# Swaps in an antibody against riboflavin kinase

The target is riboflavin kinase from *Devosia riboflavina*.

Target sequence: MGIRLSGCVIHGDKRGRKLGFPTANLSIAPGVELPPDGVYSCIVWLPGQTTHHGATASVGNNPTFDDVKERRVEIYIHDFDGTLYGHELNICLLTRLRDMRRFSGLDDLTGQTERDVAQSRAMLAHHALTGLLP

Starting Fv, with heavy (HC) and light (LC) chains each numbered sequentially: VH: QVQLVQSGAEVKKPGASVKVSCKASGYTFTDYYMNWMRQAPGQGLEWMGWINPDSGGTTYADKFQGRVTFTLDTSISTAYMELSRLRSDDTAVYYCAREGDWEGYFDYWGQGTLVTVSS VL: DVVMTQSPLSLPVTLGQPASISCRSSQSLLHRSGKTYLHWYLQKPGQSPQLLIYLGSNRASGVPDRFSGSGSGTDFTLKISRVEAEDVGVYYCMQALQWPYTFGQGTKLEIK

Co-folded model of the target and the binder:
Amino acid sequence: MGIRLSGCVIHGDKRGRKLGFPTANLSIAPGVELPPDGVYSCIVWLPGQTTHHGATASVGNNPTFDDVKERRVEIYIHDFDGTLYGHELNICLLTRLRDMRRFSGLDDLTGQTERDVAQSRAMLAHHALTGLLP
Amino acid sequence: QVQLVQSGAEVKKPGASVKVSCKASGYTFTDYYMNWMRQAPGQGLEWMGWINPDSGGTTYADKFQGRVTFTLDTSISTAYMELSRLRSDDTAVYYCAREGDWEGYFDYWGQGTLVTVSS
Amino acid sequence: DVVMTQSPLSLPVTLGQPASISCRSSQSLLHRSGKTYLHWYLQKPGQSPQLLIYLGSNRASGVPDRFSGSGSGTDFTLKISRVEAEDVGVYYCMQALQWPYTFGQGTKLEIK
Repeated sequence: MGIRLSGCVIHGDKRGRKLGFPTANLSIAPGVELPPDGVYSCIVWLPGQTTHHGATASVGNNPTFDDVKERRVEIYIHDFDGTLYGHELNICLLTRLRDMRRFSGLDDLTGQTERDVAQSRAMLAHHALTGLLP
Repeated sequence: QVQLVQSGAEVKKPGASVKVSCKASGYTFTDYYMNWMRQAPGQGLEWMGWINPDSGGTTYADKFQGRVTFTLDTSISTAYMELSRLRSDDTAVYYCAREGDWEGYFDYWGQGTLVTVSS
Repeated sequence: DVVMTQSPLSLPVTLGQPASISCRSSQSLLHRSGKTYLHWYLQKPGQSPQLLIYLGSNRASGVPDRFSGSGSGTDFTLKISRVEAEDVGVYYCMQALQWPYTFGQGTKLEIK
């Protein structure tokens, strides 16, 4: 059960980079159906590569009181700390790990992110994904 | 050389809205969160929330949720704070401030904008 | 919300003498990264606040070395080794570990 998406990296949350989880924000073409909001275990292909990296992705906005929402895919590529701004990524969302939620502060955010990444790594290691192509 | 320049003082009636601008210069606008604070006359500082100019994402303090909106115009490196349904206890100086290194400290502040709410 | 409590609220000091301001938080400000999310500001009369100390003990750019921050957990101190006339104003501590960010009530430093 995988959902294939592609998008251009427009920017990352630089706070995430400071906290050890550099992320990329993907611009998804208008009209593309996104899967249900949530945090996903996923794989990603870097530009020009046919081998994949493990990743953790969030789909959707944080909950807010305003009704202006843009659906976004924010991705942390495991064991990767390069610059991808302006490049197109291909991803495959695999397992939905949890719903989106609001956080009470930096400690809550960091702790949840660490748990999400650990769970994503465990899922990817458990399900050998050899030979998948973009 | 980093500078945050805010719009001028405003006088408003209860129930109105106010929109304060904050024009940034001397740095890459999209690299730093913009935060908003206020200070009622003779009182301390109160955090209202932030906007990430890179993504447009916002976080509002619960006290202001539903009444405050942060927006941007990145083409002119300007952040905006709009507060609606004004009350007399919204009378304050409103500040924008840049968040340094994404660590929750405000290394540069605007000059402040006095908003007076009176009938 | 994290409550930040400063003491004293008023601090008259003789020019050239040391000054010390206490700040306590209702919760630990130590993040699991080992960083302490406590910051200090000075608001001089008629001016916007300016950053003095960030992350517990780091001096901001341009801040004289007579200013120092210390403490951990819930108990923090700002020290001025020799007060100068330009140091007059209101000092605020702020926590940035939990949302909303919260400030202490302020400590007004005056030359007596």

All structures and binding outcomes here are computed predictions, untested by experiment.

## Variant 1

Q: With HC Glu99 to Asp, Gly100 to Tyr and Trp102 to Tyr, is the variant predicted to bind more tightly than the starting design?

A: No, about as tightly. HC Tyr102 trades the tryptophan's contacts with target Lys14 and Arg15 for hydrophobic Leu19, Leu106 and Leu109. HC Tyr100 only grazes the target, and HC position 99 makes no lasting contact. The start remains the working design.

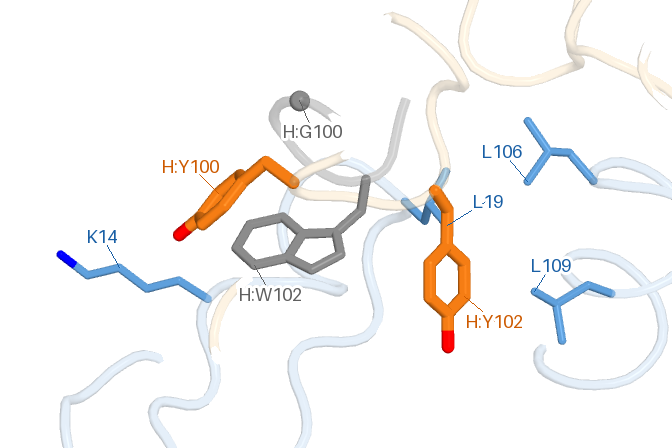
HC Trp102 to Tyr and Gly100 to Tyr (old gray, new orange), with target Lys14, Leu19, Leu106 and Leu109 in blue. In every panel, a dashed line is a polar contact in that particular model; some don't hold up in repeat predictions, and the text doesn't count them.

## Variant 2

Q: In the model, do HC Asp54 to Tyr and Trp102 to Tyr tighten or loosen the complex?

A: They tighten it. HC Asp54 rested against target His11, whereas the larger tyrosine also covers Gly12 and Asp13. HC Tyr102 keeps the packing against target Lys14 and Arg15 and adds a hydrogen bond to Lys14's backbone. Either swap could explain the gain, and both are kept.

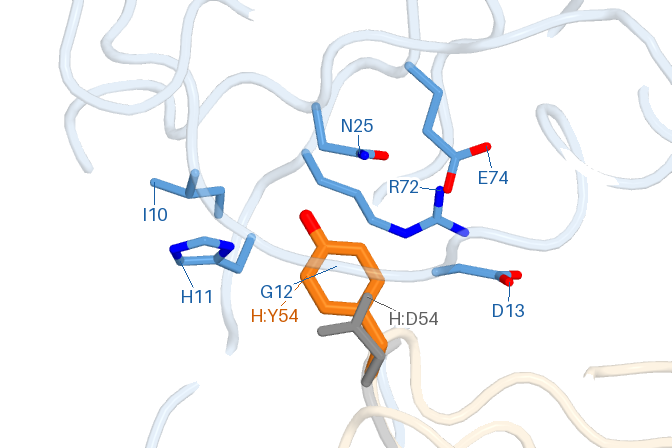
HC Asp54 to Tyr, with target His11, Gly12 and Asp13.

## Variant 3

Q: Is predicted complex formation favoured or disfavoured by HC Tyr54 to Asp and Gly104 to Ala?

A: Disfavoured. HC Asp54 hydrogen-bonds to target His11 but gives up Gly12 and Asp13, and HC Tyr33 loses its bond to target Asp13. HC Ala104 makes no steady contact, though it could matter indirectly. Neither swap is kept.

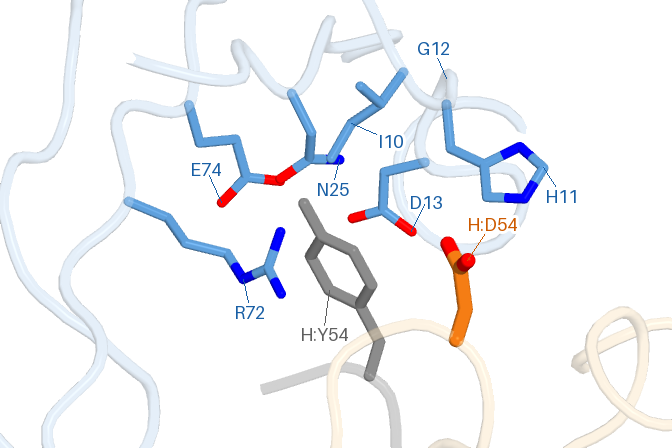
HC Tyr54 to Asp, with target His11, Gly12 and Asp13.

## Variant 4

Q: Do HC Tyr33 to Trp and Tyr54 to Asp raise predicted binding?

A: They don't; they lower it sharply. HC Tyr33 hydrogen-bonded to target Asp13 and Arg15, while tryptophan, lacking the hydroxyl, only leans on Arg15. HC Asp54 bonds to target His11 and Asn25 but also abandons Asp13. These losses may compound, and both swaps are dropped.

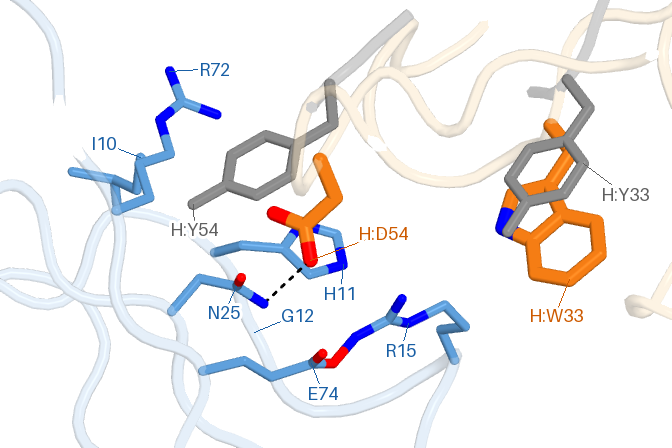
HC Tyr33 to Trp and Tyr54 to Asp, with target His11, Arg15 and Asn25.

## Variant 5

Q: Would HC Tyr54 to Asp, HC Gly104 to Asp and LC Ser33 to Tyr hurt how the antibody sticks?

A: No, the model suggests no real effect. Two previously idle positions engage: HC Asp104 forms a salt bridge with target Lys18, and LC Tyr33 lies against target Leu19, Thr110 and Glu114, hydrogen-bonding to the last. This may offset losing the HC Tyr54 ring and HC Asp101's bridge to Lys18. The working design stands.

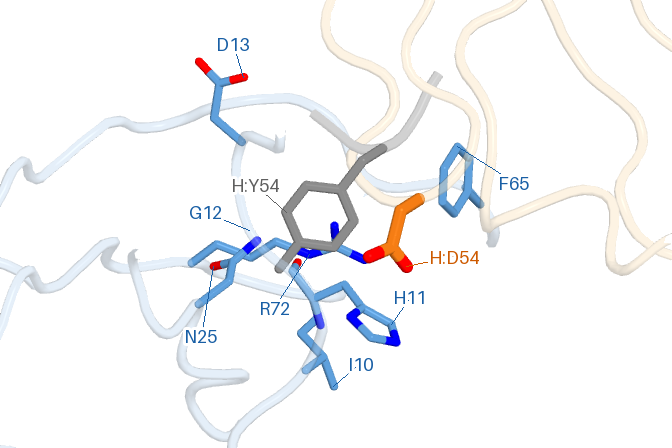
HC Tyr54 to Asp, with target His11 and Arg72.

## Variant 6

Q: With HC Tyr54 to Asp and Glu103 to Tyr, is binding predicted to be tighter than the working design's?

A: No, less tight. HC Tyr103 packs against target Lys18, which the glutamate only brushed. That apparently cannot repay losing HC Tyr54's packing and HC Tyr33's bond to target Asp13. Both swaps are discarded.

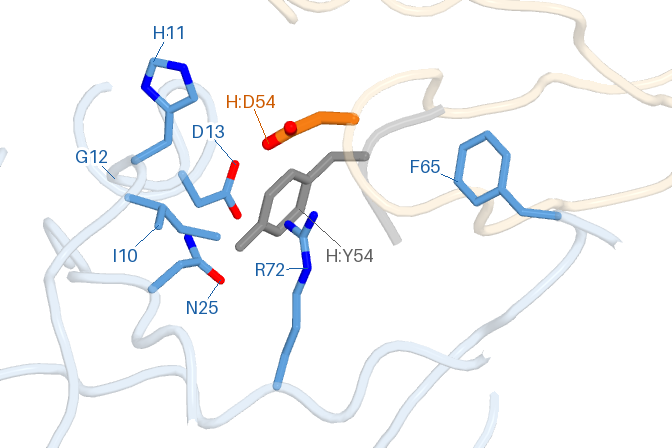
HC Tyr54 to Asp, with target His11, Asp13 and Arg72.

## Variant 7

Q: Do HC Asn52 to His, Tyr54 to Asp and Ser55 to Glu, plus LC Ser33 to Tyr, tighten or loosen the modelled complex?

A: They tighten it. The antibody shifts, and LC Tyr33 again reaches target Leu19, Thr110 and Glu114, while LC Arg32 gains a salt bridge and backbone hydrogen bond with target Asp107. HC positions 52 and 55 lose contact, and HC Asp54 retains only target His11. The gain plausibly comes from the light chain, though no swap is isolated. All four carry forward.

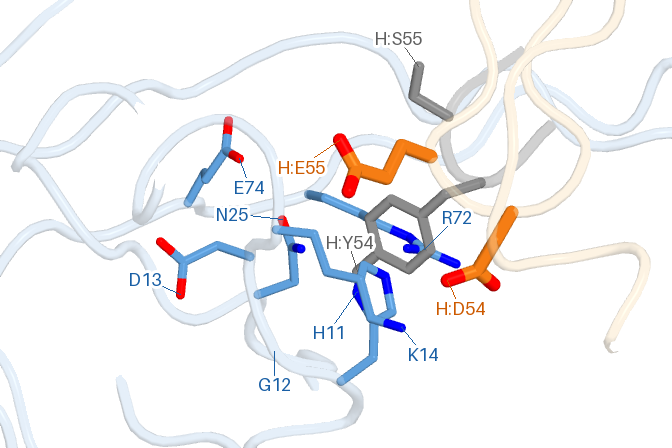
HC Tyr54 to Asp and Ser55 to Glu, with target His11, Asp13 and Arg72.

## Variant 8

Q: Is predicted complex formation favoured or disfavoured by HC His52 to Asn and Pro53 to Ala?

A: Neither; it is essentially unaffected. Neither position holds the target before or after, although HC Tyr33 loses a hydrogen bond to target Arg15. The working design stays.

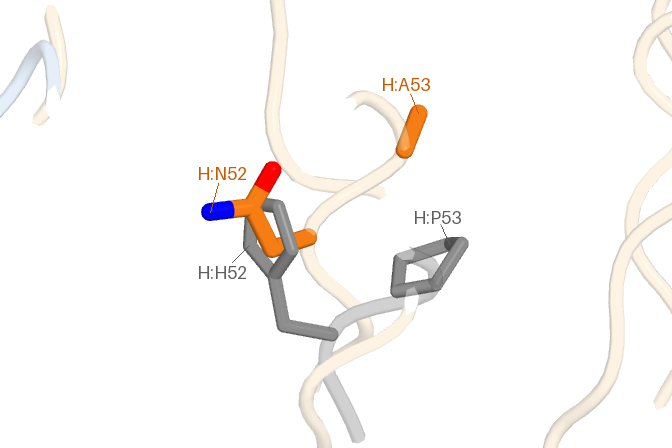
HC His52 to Asn and Pro53 to Ala, with no target residue near enough to draw.

## Variant 9

Q: Do HC Gly56 to Phe and LC Trp99 to Asp raise predicted binding?

A: They don't; they lower it greatly. LC Trp99 lay along target Phe103, Ser104 and Gly105, pairing backbones with Ser104, while HC Gly56 had no stable contact. The variant cannot be placed reliably, so its contacts are unknown. Losing the broad ring is a likely cause, but HC Phe56 may contribute. Neither is kept.

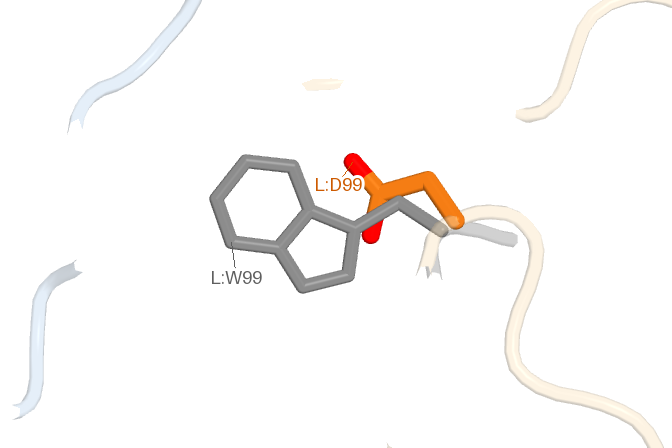
LC Trp99 to Asp, with no target residue near enough to draw.

## Variant 10

Q: Would HC His52 to Tyr, Glu55 to Asp and Gly56 to Ser hurt the antibody's hold?

A: No, little change is predicted. None of these positions made steady contact before. In a shifted pose, HC Asp55 makes backbone hydrogen bonds with target Asn62 and Arg72 but approaches Glu74, whose like charge may cancel the benefit. HC Ser56 skims target Asn62, and HC Tyr52 stays unengaged. The swaps are dropped.

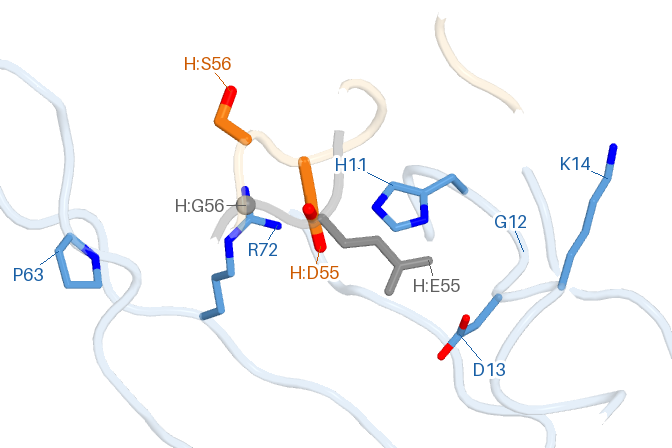
HC Glu55 to Asp and Gly56 to Ser, with target Pro63 and Arg72.

## Variant 11

Q: With HC Asn35 to His and Asp62 to Gln, is the variant expected to bind more tightly than the working design?

A: No, less tightly. Neither position steadily touches the target in either design, so the effect seems indirect. HC Tyr33 and Tyr102 lose contacts with target Arg15, HC Asp54 stops packing against target His11, and HC Glu55 nears the like-charged target Asp13. The working design stands.

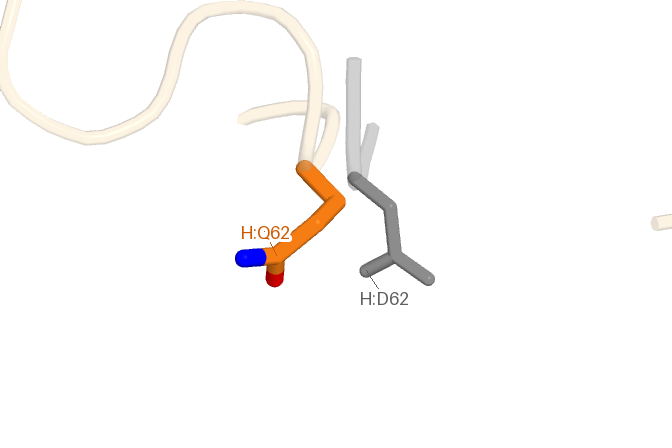
HC Asp62 to Gln, with no target residue near enough to draw.

## Variant 12

Q: In the model, do HC His52 to Asn and Gly56 to Ser tighten or loosen the complex?

A: They tighten it slightly. Neither position has a lasting contact before or after, so direct contacts don't explain it. Framework residue HC Asp62 regains a salt bridge with target Arg102, which may help. Both swaps are kept.

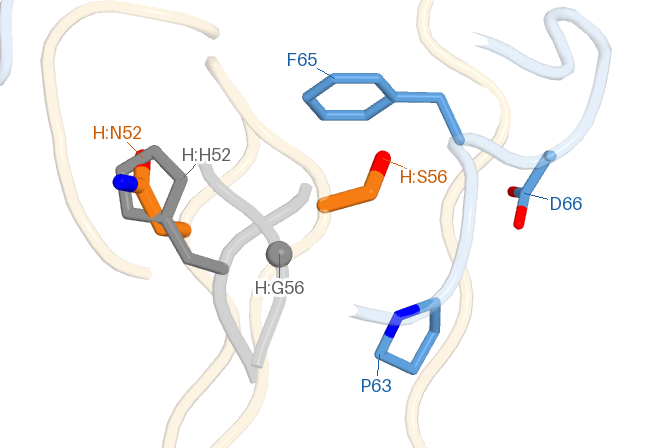
HC His52 to Asn and Gly56 to Ser, with target Pro63, Phe65 and Asp66.

## Variant 13

Q: Is predicted complex formation favoured or disfavoured by HC Ser56 to Gly, LC Gly34 to Asp and LC Gln98 to Tyr?

A: Disfavoured. LC position 98 merely brushes target Ser104 and Gly105 with either side chain, and the other two positions remain unengaged. The contacts leave the decline unexplained. None of the swaps is kept.

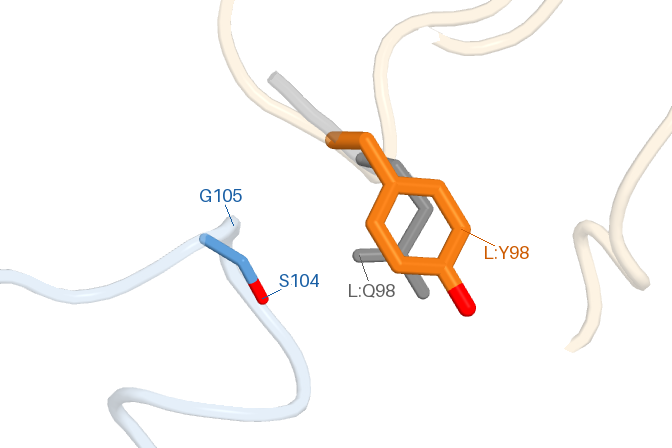
LC Gln98 to Tyr, with target Ser104 and Gly105.

## Variant 14

Q: Does LC His31 to Lys raise predicted binding?

A: It doesn't; it lowers it severely. Like histidine, lysine sits against target Leu106, Asp107 and Thr110 and hydrogen-bonds to Thr110. Elsewhere, despite some new packing, HC Asp54 loses target His11 and HC Asp62 loses target Arg102. A flexible, charged chain may seat the antibody differently than a compact ring does. LC His31 stays.

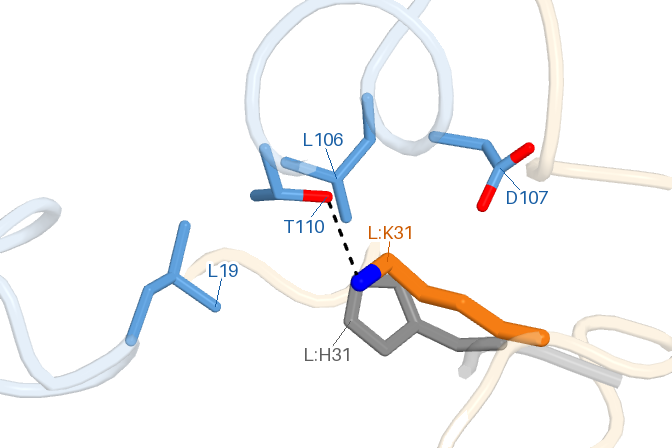
LC His31 to Lys, with target Leu106, Asp107 and Thr110.

## What the target wants

The best design is variant 12: VH: QVQLVQSGAEVKKPGASVKVSCKASGYTFTDYYMNWMRQAPGQGLEWMGWINPDESGTTYADKFQGRVTFTLDTSISTAYMELSRLRSDDTAVYYCAREGDYEGYFDYWGQGTLVTVSS VL: DVVMTQSPLSLPVTLGQPASISCRSSQSLLHRYGKTYLHWYLQKPGQSPQLLIYLGSNRASGVPDRFSGSGSGTDFTLKISRVEAEDVGVYYCMQALQWPYTFGQGTKLEIK

It differs from the start by HC Ser55 to Glu, HC Gly56 to Ser, HC Trp102 to Tyr and LC Ser33 to Tyr. Its predicted binding is far better, with moderate confidence in the modelled interface.

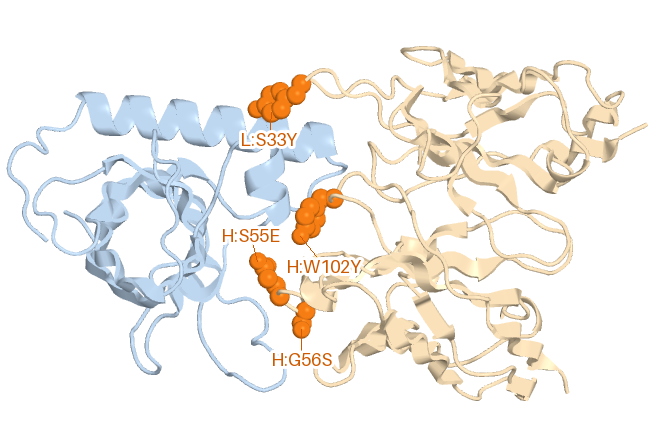
The final complex, with the target pale blue, the binder pale orange and changed side chains as orange spheres.

The predictions favour light-chain rings against the target's loop and helix from Phe103 to Glu114: LC Trp99 on the loop, LC His31 at Leu106, Asp107 and Thr110, and LC Tyr33 bonding to Glu114. Beside them, positive LC Arg32 pairs with target Asp107 and Glu114.

On the heavy chain, they favour acidic partners for the target's basic residues: HC Asp31 for Lys14, HC Asp101 and Glu103 for Lys18, and HC Asp62 for Arg102. Aromatic HC Tyr102 covers target Lys14 and Arg15.

The clearest swap to avoid is LC His31 to Lys. LC Trp99 to Asp and HC Tyr33 to Trp also look costly, though neither is tested alone. HC Tyr54 to Asp is tolerated only in variants that also gain LC Tyr33.